Nanobody design against an archaeal Lrp/AsnC family transcriptional regulator

The site on this archaeal Lrp/AsnC family regulator mixes two kinds of chemistry. A tryptophan and several aliphatic side chains lie among glutamates, lysines and an arginine on a mostly helical surface. A binder has to cover the nonpolar groups while leaving the charged ones with water or a polar partner.

Target sequence: MDEKDQIIIEAMMKNGRISKMELARILGITEAAVRKRIAKLEEKGIILGYKAVIDYKAAGFLASITGIDVDPEKLWYVVEKLRDFDEIKSIWLTTGDHTIMTEILTKRTEELLKVHKEIEKIDGVRRVCPAIIISTLKF

Starting nanobody (VHH, 117 residues): QWQLVESGGGLVQAGGSLRLSCTASGFTVSANIMGWYRQTAGNEREWVAFIIRGGEIFYADSVKGRFTISRDNAKNTVYLQMNSLKPEDTAVYYCAAMHINEPGMSWGQGTPVTVSS

Predicted structure:
Amino acid sequence: MDEKDQIIIEAMMKNGRISKMELARILGITEAAVRKRIAKLEEKGIILGYKAVIDYKAAGFLASITGIDVDPEKLWYVVEKLRDFDEIKSIWLTTGDHTIMTEILTKRTEELLKVHKEIEKIDGVRRVCPAIIISTLKF
Amino acid sequence: QWQLVESGGGLVQAGGSLRLSCTASGFTVSANIMGWYRQTAGNEREWVAFIIRGGEIFYADSVKGRFTISRDNAKNTVYLQMNSLKPEDTAVYYCAAMHINEPGMSWGQGTPVTVSS
């Protein structure tokens, strides 16, 4: 990954809708060269994908950042089960007190409580630690 | 379009070694979470080893110190080196990929491993 690739990544982190033409102008290269660079970054798994950043409350959702503590022997079993929940929009492996961090969206409080209880029942889950998102103050 | 092809399974004496290979097509192994599972008759598949995009490796306790997962990005292939094999390691071994934007897993067809006492 070279300096031009780094510039592309930083620009896209600020504006995911930046055009290939604008990137080409910034870098002093062709739009085709920009497209090729982006395709390689995607192929290498440096760019994982594209999603909108949403104010969940304004969009009618209830959202939680939920930490999950797991038995080490059950780690990938738990990950597999978590990936089956439509309500879980993101899953990260992390250091610190929690092994897994998740982003969970539902429309109602009852649904969110049910999802958390279902996660607690997964073999290998030791603790579920929800943190309800009140507001997005920077993204 | 995504495909995983395992090879290297077979019959081996207890204490012996085998090297399993898994070649991917349609996606890049280094850009995905790659792993090995195994399944004995009448049981669910259980994970054995995983390697994540950043290269960090995870092993089930039952295989730590005996099995080594690795990948060769140039060949788009993941390996499982299995040493000091025990009869309890007898299973069908499956290569698996977790794709970041897909809810399911990609699976190979499986390669049988039999460890005789």

Numbering is sequential along each chain and follows no antibody scheme. All structures and binding outcomes here are computational estimates, and none has been measured. In the starting model, binder I33, W47, F50, I52, F58 and M98 surround target W76, the CDR3 backbone hydrogen bonds to target R83, and CDR1 meets target K44. Each round makes a substitution in the parent sequence, meaning the best design so far, and is judged against it.

1. A31->Y, in CDR1, lowers predicted affinity. The alanine rests against target K44, and the tyrosine reaches both E43 and K44, but binder R53 loses its contact with target L48. The larger ring may shift the neighbouring loop enough to cost more than it adds. The parent sequence keeps A31.

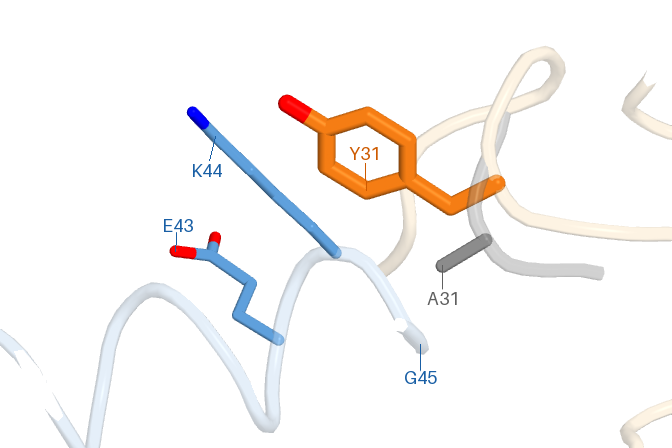
A31->Y beside target E43, K44 and G45, with the old side chain in gray, the new one in orange and target residues in blue. These views use one predicted model apiece and draw its polar contacts as dashes; some don't hold up in repeat predictions, and the text doesn't count them.

2. F58->Y, in CDR2, leaves predicted affinity about the same. Either ring lies against target L75, W76 and L93. The added hydroxyl picks up no hydrogen bond to the target, which suggests that the aromatic surface does the work on this nonpolar patch. F58 stays.

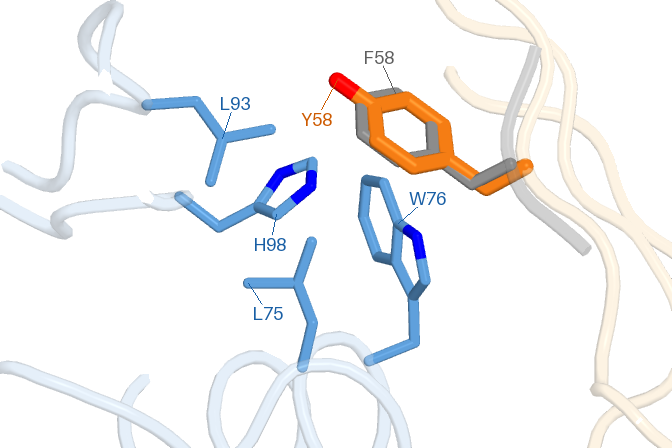
F58->Y with target L75, W76, L93 and H98.

3. F50->V, also in CDR2, outperforms the parent sequence in silico. Both side chains contact target W76, so the contacts alone do not explain the gain. One possibility is that, with so many binder residues around the same indole, a compact valine relieves crowding while keeping the pocket nonpolar. V50 is carried forward.

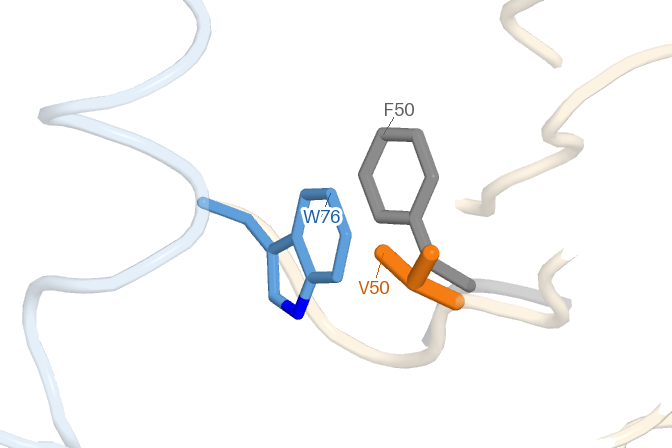
F50->V next to target W76.

4. With S30->I in CDR1, predicted affinity is higher. The serine has no consistent contact with the target, whereas the isoleucine lies against target K44. Lysine carries its charge at the end of a hydrocarbon chain, and that chain plausibly offers the isoleucine a nonpolar surface. I30 joins V50 in the parent sequence.

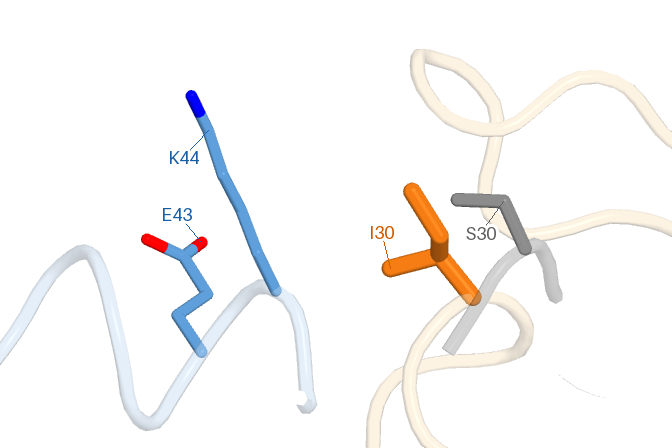
S30->I with target E43 and K44.

5. F58->W makes no appreciable difference in silico. The tryptophan touches target L75, W76 and L93, just as the phenylalanine does, while binder W107 loses contact with target E80. Together with round 2, this suggests that the position accepts different aromatic rings without rewarding extra size. F58 is retained.

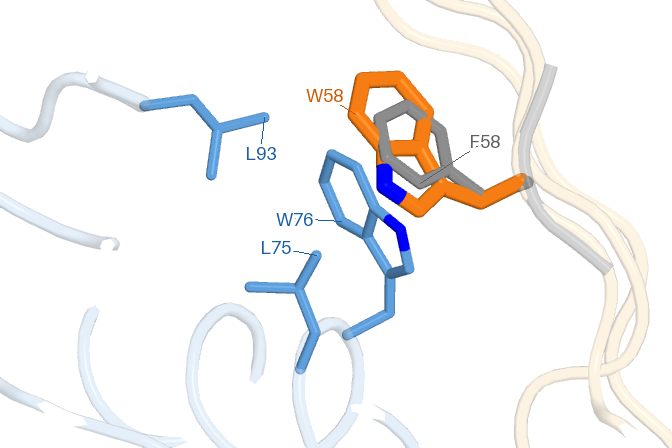
F58->W among target L75, W76 and L93.

6. Predicted affinity is far lower with I30->P. The isoleucine's contact with target K44 disappears, and the proline only grazes E43. Binder R53 moves from target L48 to K44, and hydrogen bonds are lost from binder T28 to the target E43 backbone and from binder E44 to target Y77. Proline restricts the backbone and lacks an amide hydrogen, so it may reshape CDR1 and disturb the wider fit. I30 stays.

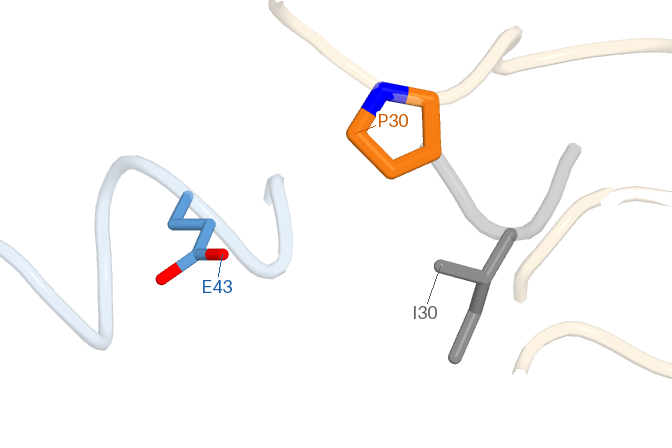
I30->P near target E43, with the old binder laid onto the new pose.

7. M98->Y, in CDR3, underperforms by a wide margin in silico. The methionine fits against target W76, V79 and R83. The tyrosine variant cannot be placed on the target with confidence, so its contacts cannot be interpreted. A rigid ring may be too bulky for a space that a flexible chain can follow. The parent sequence keeps M98.

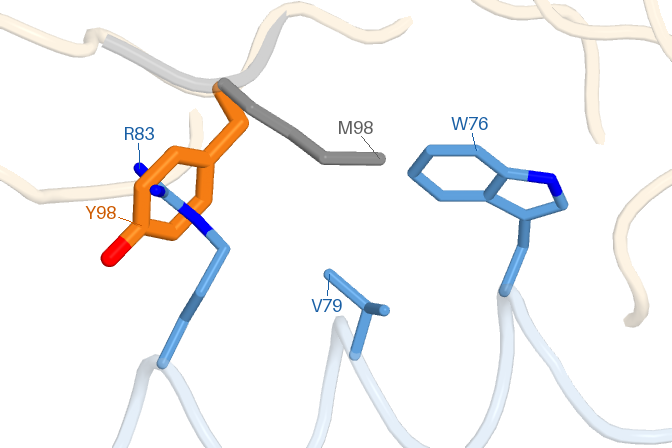
M98->Y with target W76, V79 and R83, the variant laid onto the earlier design's pose.

8. V50->F restores the starting residue, now alongside I30, and predicted affinity is lower. Position 50 still touches target W76. Elsewhere, binder E44 loses its hydrogen bond to target Y77, and target L48 loses both its contact with binder I100 and its backbone hydrogen bond with binder N101. This agrees with round 3 and suggests that bulk here loosens other parts of the interface. V50 remains.

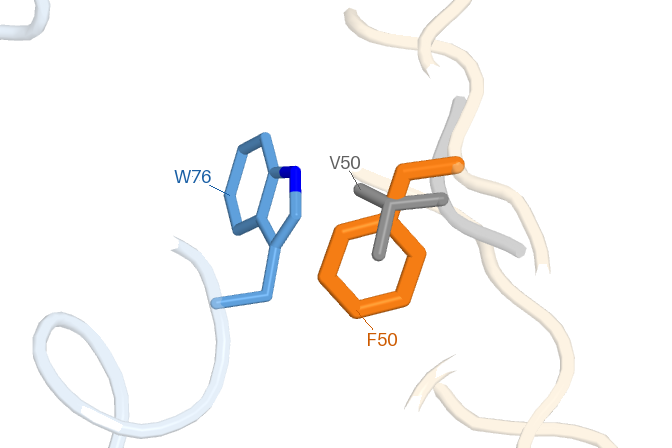
V50->F beside target W76.

9. M98->Q gives much lower predicted affinity. The nanobody adopts a different pose, in which the glutamine meets target Y77 in place of the methionine's W76, V79 and R83. Glutamine is close to methionine in length, so size alone is an unlikely explanation. Its amide is probably costly to bury against tryptophan and valine. The substitution is dropped.

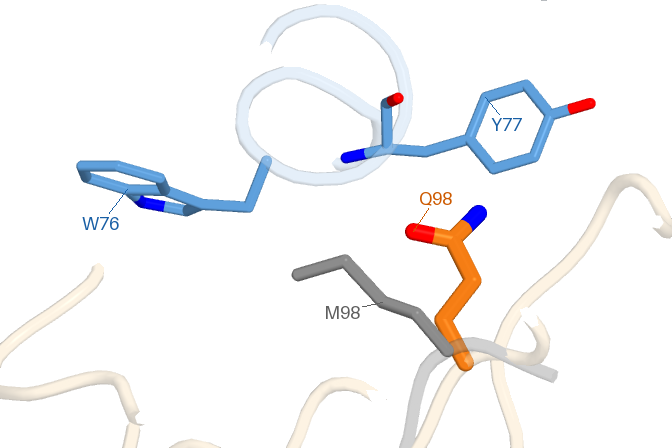
M98->Q with target W76 and Y77, the old binder laid onto the new pose.

10. V50->S underperforms in silico. The serine keeps contact with target W76 and adds a hydrogen bond to it, while binder T28 and M98 gain contacts with target E43 and E80, respectively. However, binder F58 leaves target L93, and hydrogen bonds vanish from binder E44 to target Y77 and from binder W47 to the target E73 backbone. The new polar bond seems a poor exchange for valine's nonpolar surface, and V50 stays.

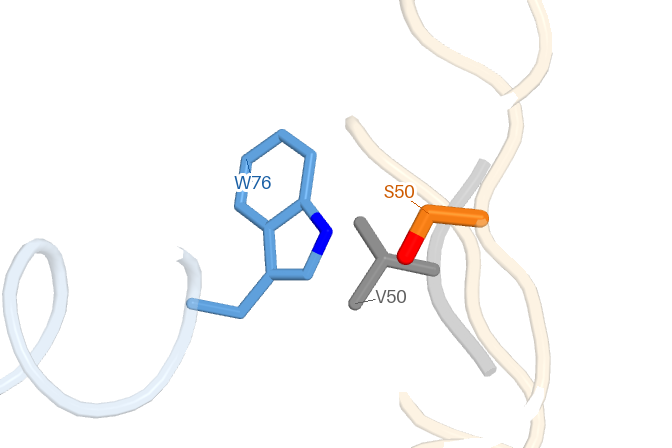
V50->S next to target W76.

11. For I52->Y, in CDR2, predicted affinity is far lower. The isoleucine sits against target W76, but the tyrosine meets L93 instead. Binder Y37 gains contact and a hydrogen bond with W76, while binder F58 loses touch with it. Binder R53 trades target L48 for a hydrogen bond to the target G45 backbone, and the bond from binder E44 to target Y77 breaks. The ring appears to disrupt the arrangement around the indole. I52 is kept.

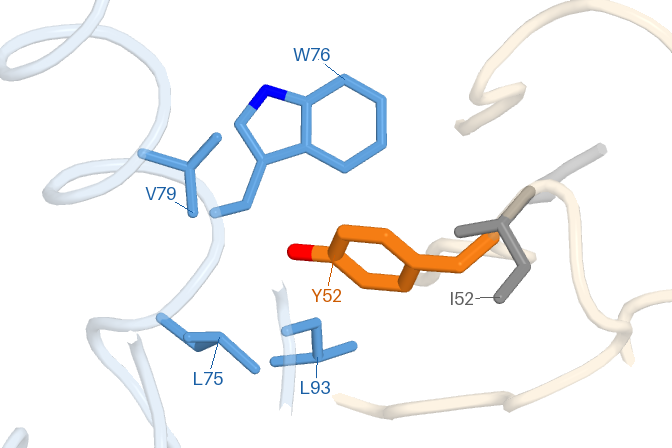
I52->Y among target L75, W76, V79 and L93.

12. I100->V, in CDR3, performs about as well as the parent sequence in silico. Both branched side chains touch target L48. Valine is one carbon smaller, and that carbon apparently adds little to this nonpolar contact. The parent sequence is unchanged.

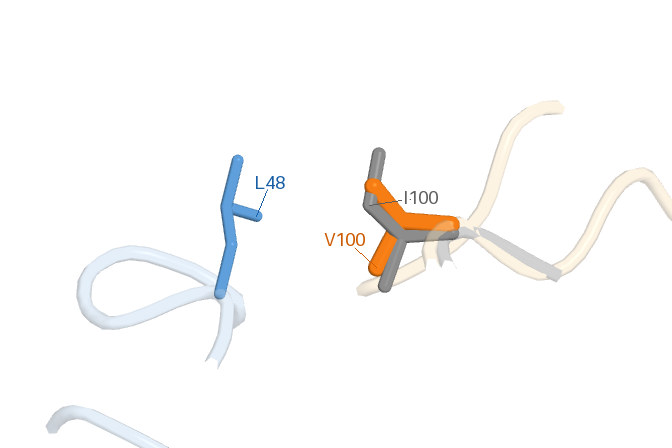
I100->V beside target L48.

13. V50->L lowers predicted affinity. Leucine maintains the contact with target W76, and binder T28 gains one with target E43. But binder G104 loses its backbone-to-backbone hydrogen bond with target R83, and binder W107 parts from target E80. With phenylalanine and serine also behind valine, the position seems to favor a side chain that is both small and nonpolar. V50 is retained.

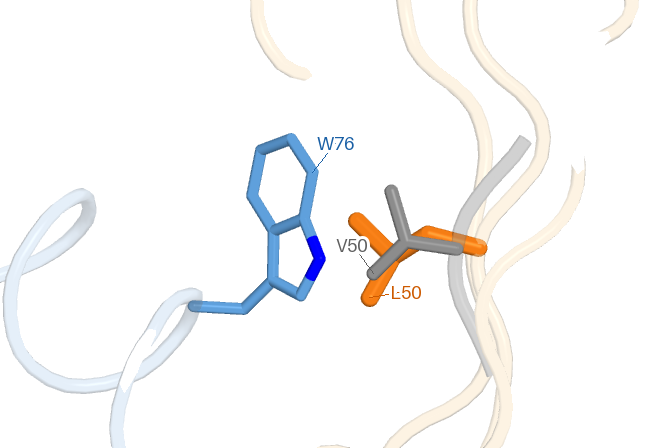
V50->L with target W76.

14. A31->W underperforms heavily in silico. In the current parent sequence the alanine only brushes target E43, K44 and G45. The tryptophan settles against K44, but binder T28 loses its hydrogen bond to the E43 backbone, and binder I33 and R53 lose target W76 and L48, respectively. As in round 1, a large ring seems to buy local contact at its neighbours' expense. A31 stays.

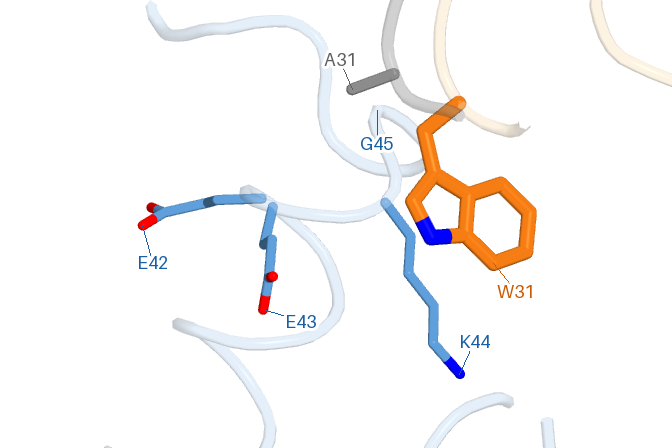
A31->W alongside target E42, E43, K44 and G45.

15. Predicted affinity is much lower for M98->E. The pose changes, with the glutamate touching target E73, K74 and W76 and hydrogen bonding to the backbone of W76 and Y77. The methionine's contacts with target V79 and R83 are gone, and no salt bridge to R83 replaces them. Burying a charge in the original position is probably unfavorable, even with an arginine nearby. M98 remains.

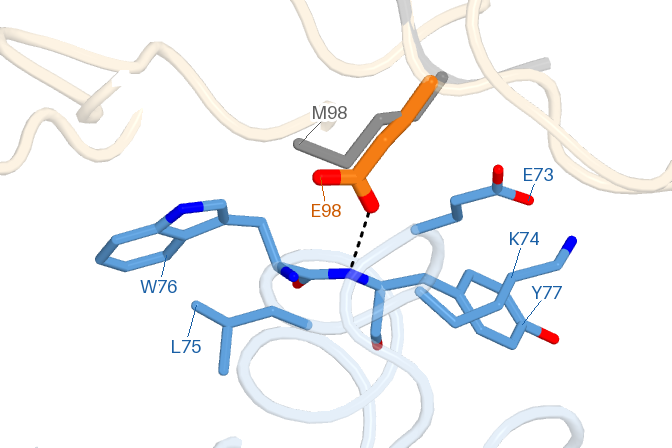
M98->E with target E73, K74, L75, W76 and Y77, the old binder laid onto the new pose.

16. I100->P gives higher predicted affinity. Proline touches target L48 just as isoleucine does, so no new contact accounts for the result. Since valine makes little difference here, the benefit may come from proline holding CDR3 in a suitable shape. The contrast with round 6 suggests that such a constraint helps only where the loop can accommodate it. P100 is carried forward with I30 and V50.

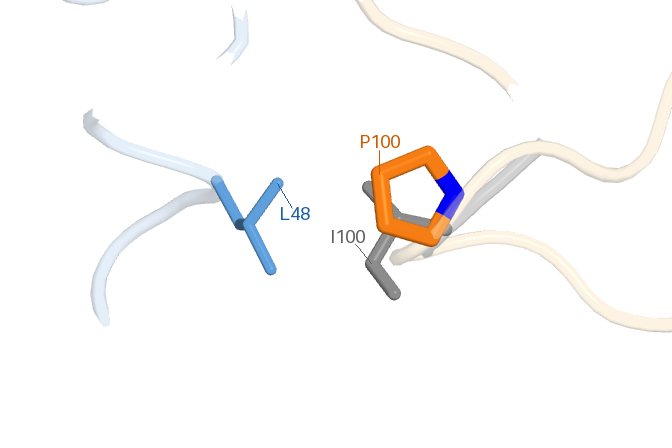
I100->P next to target L48.

17. With I52->L, predicted affinity is essentially unchanged. Leucine preserves the contact with target W76, although binder I33 loses its own contact with that residue. The two isomers have similar volume and are both nonpolar, which may be why this exchange is tolerated when tyrosine is not. The parent sequence keeps I52.

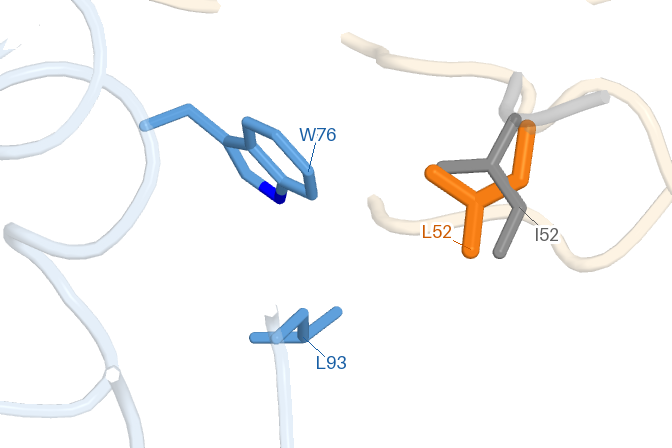
I52->L with target W76 and L93.

18. T28->K, in CDR1, comes out about level with the parent sequence in silico. The threonine hydrogen bonds to the backbone of target E43, whereas the lysine lies against E43 and forms a salt bridge with it. One polar interaction replaces another, and surface salt bridges often give little net gain because both charges are already well hydrated. T28 stays.

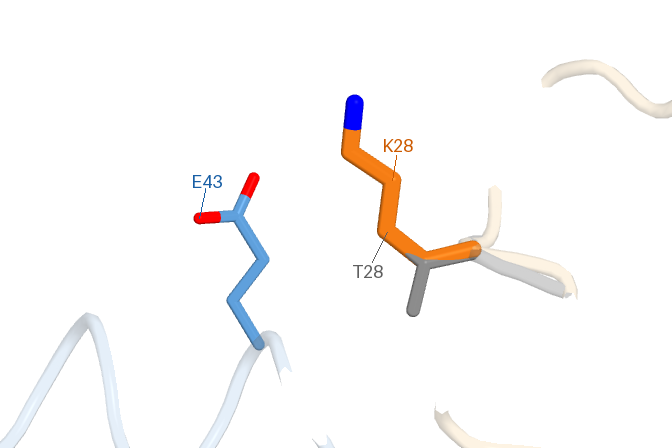
T28->K beside target E43.

The best design overall is the one from round 16, carrying S30->I/F50->V/I100->P. Its predicted affinity is far higher than that of the starting nanobody, and its interface is modelled with confidence.

Final sequence: QWQLVESGGGLVQAGGSLRLSCTASGFTVIANIMGWYRQTAGNEREWVAVIIRGGEIFYADSVKGRFTISRDNAKNTVYLQMNSLKPEDTAVYYCAAMHPNEPGMSWGQGTPVTVSS

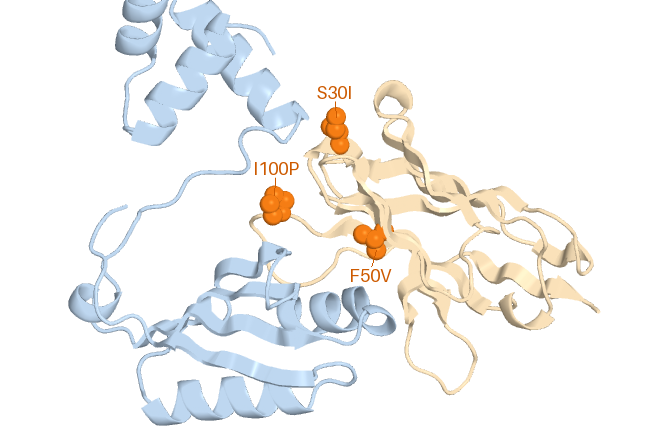
The whole final complex, with the target in pale blue, the binder in pale orange and the side chains that differ from the start as orange spheres.

The predictions favor a closely fitted nonpolar pocket around target W76, formed by binder I33, W47, V50, I52, F58 and M98. Position 50 does best with valine, ahead of both larger residues and polar serine. Position 52 accepts isoleucine or leucine, and position 58 accepts phenylalanine, tyrosine or tryptophan against target L75, W76 and L93. Position 98 strongly favors flexible, nonpolar methionine over the aromatic, amide and acidic alternatives tried.

Around that pocket, the models favor isoleucine at binder position 30 against target K44, a small residue at 31, and proline at 100 against target L48. Threonine and lysine serve about equally at 28. Hydrogen bonds from the CDR3 backbone to target R83, and from framework Y37, E44 and W47 to target W76, Y77 and E73, support the modelled interface, though no round tests them directly. The substitutions to avoid, by these predictions, are large rings at 31, 50, 52 or 98, leucine or serine at 50, polar or charged side chains at 98, and proline at 30.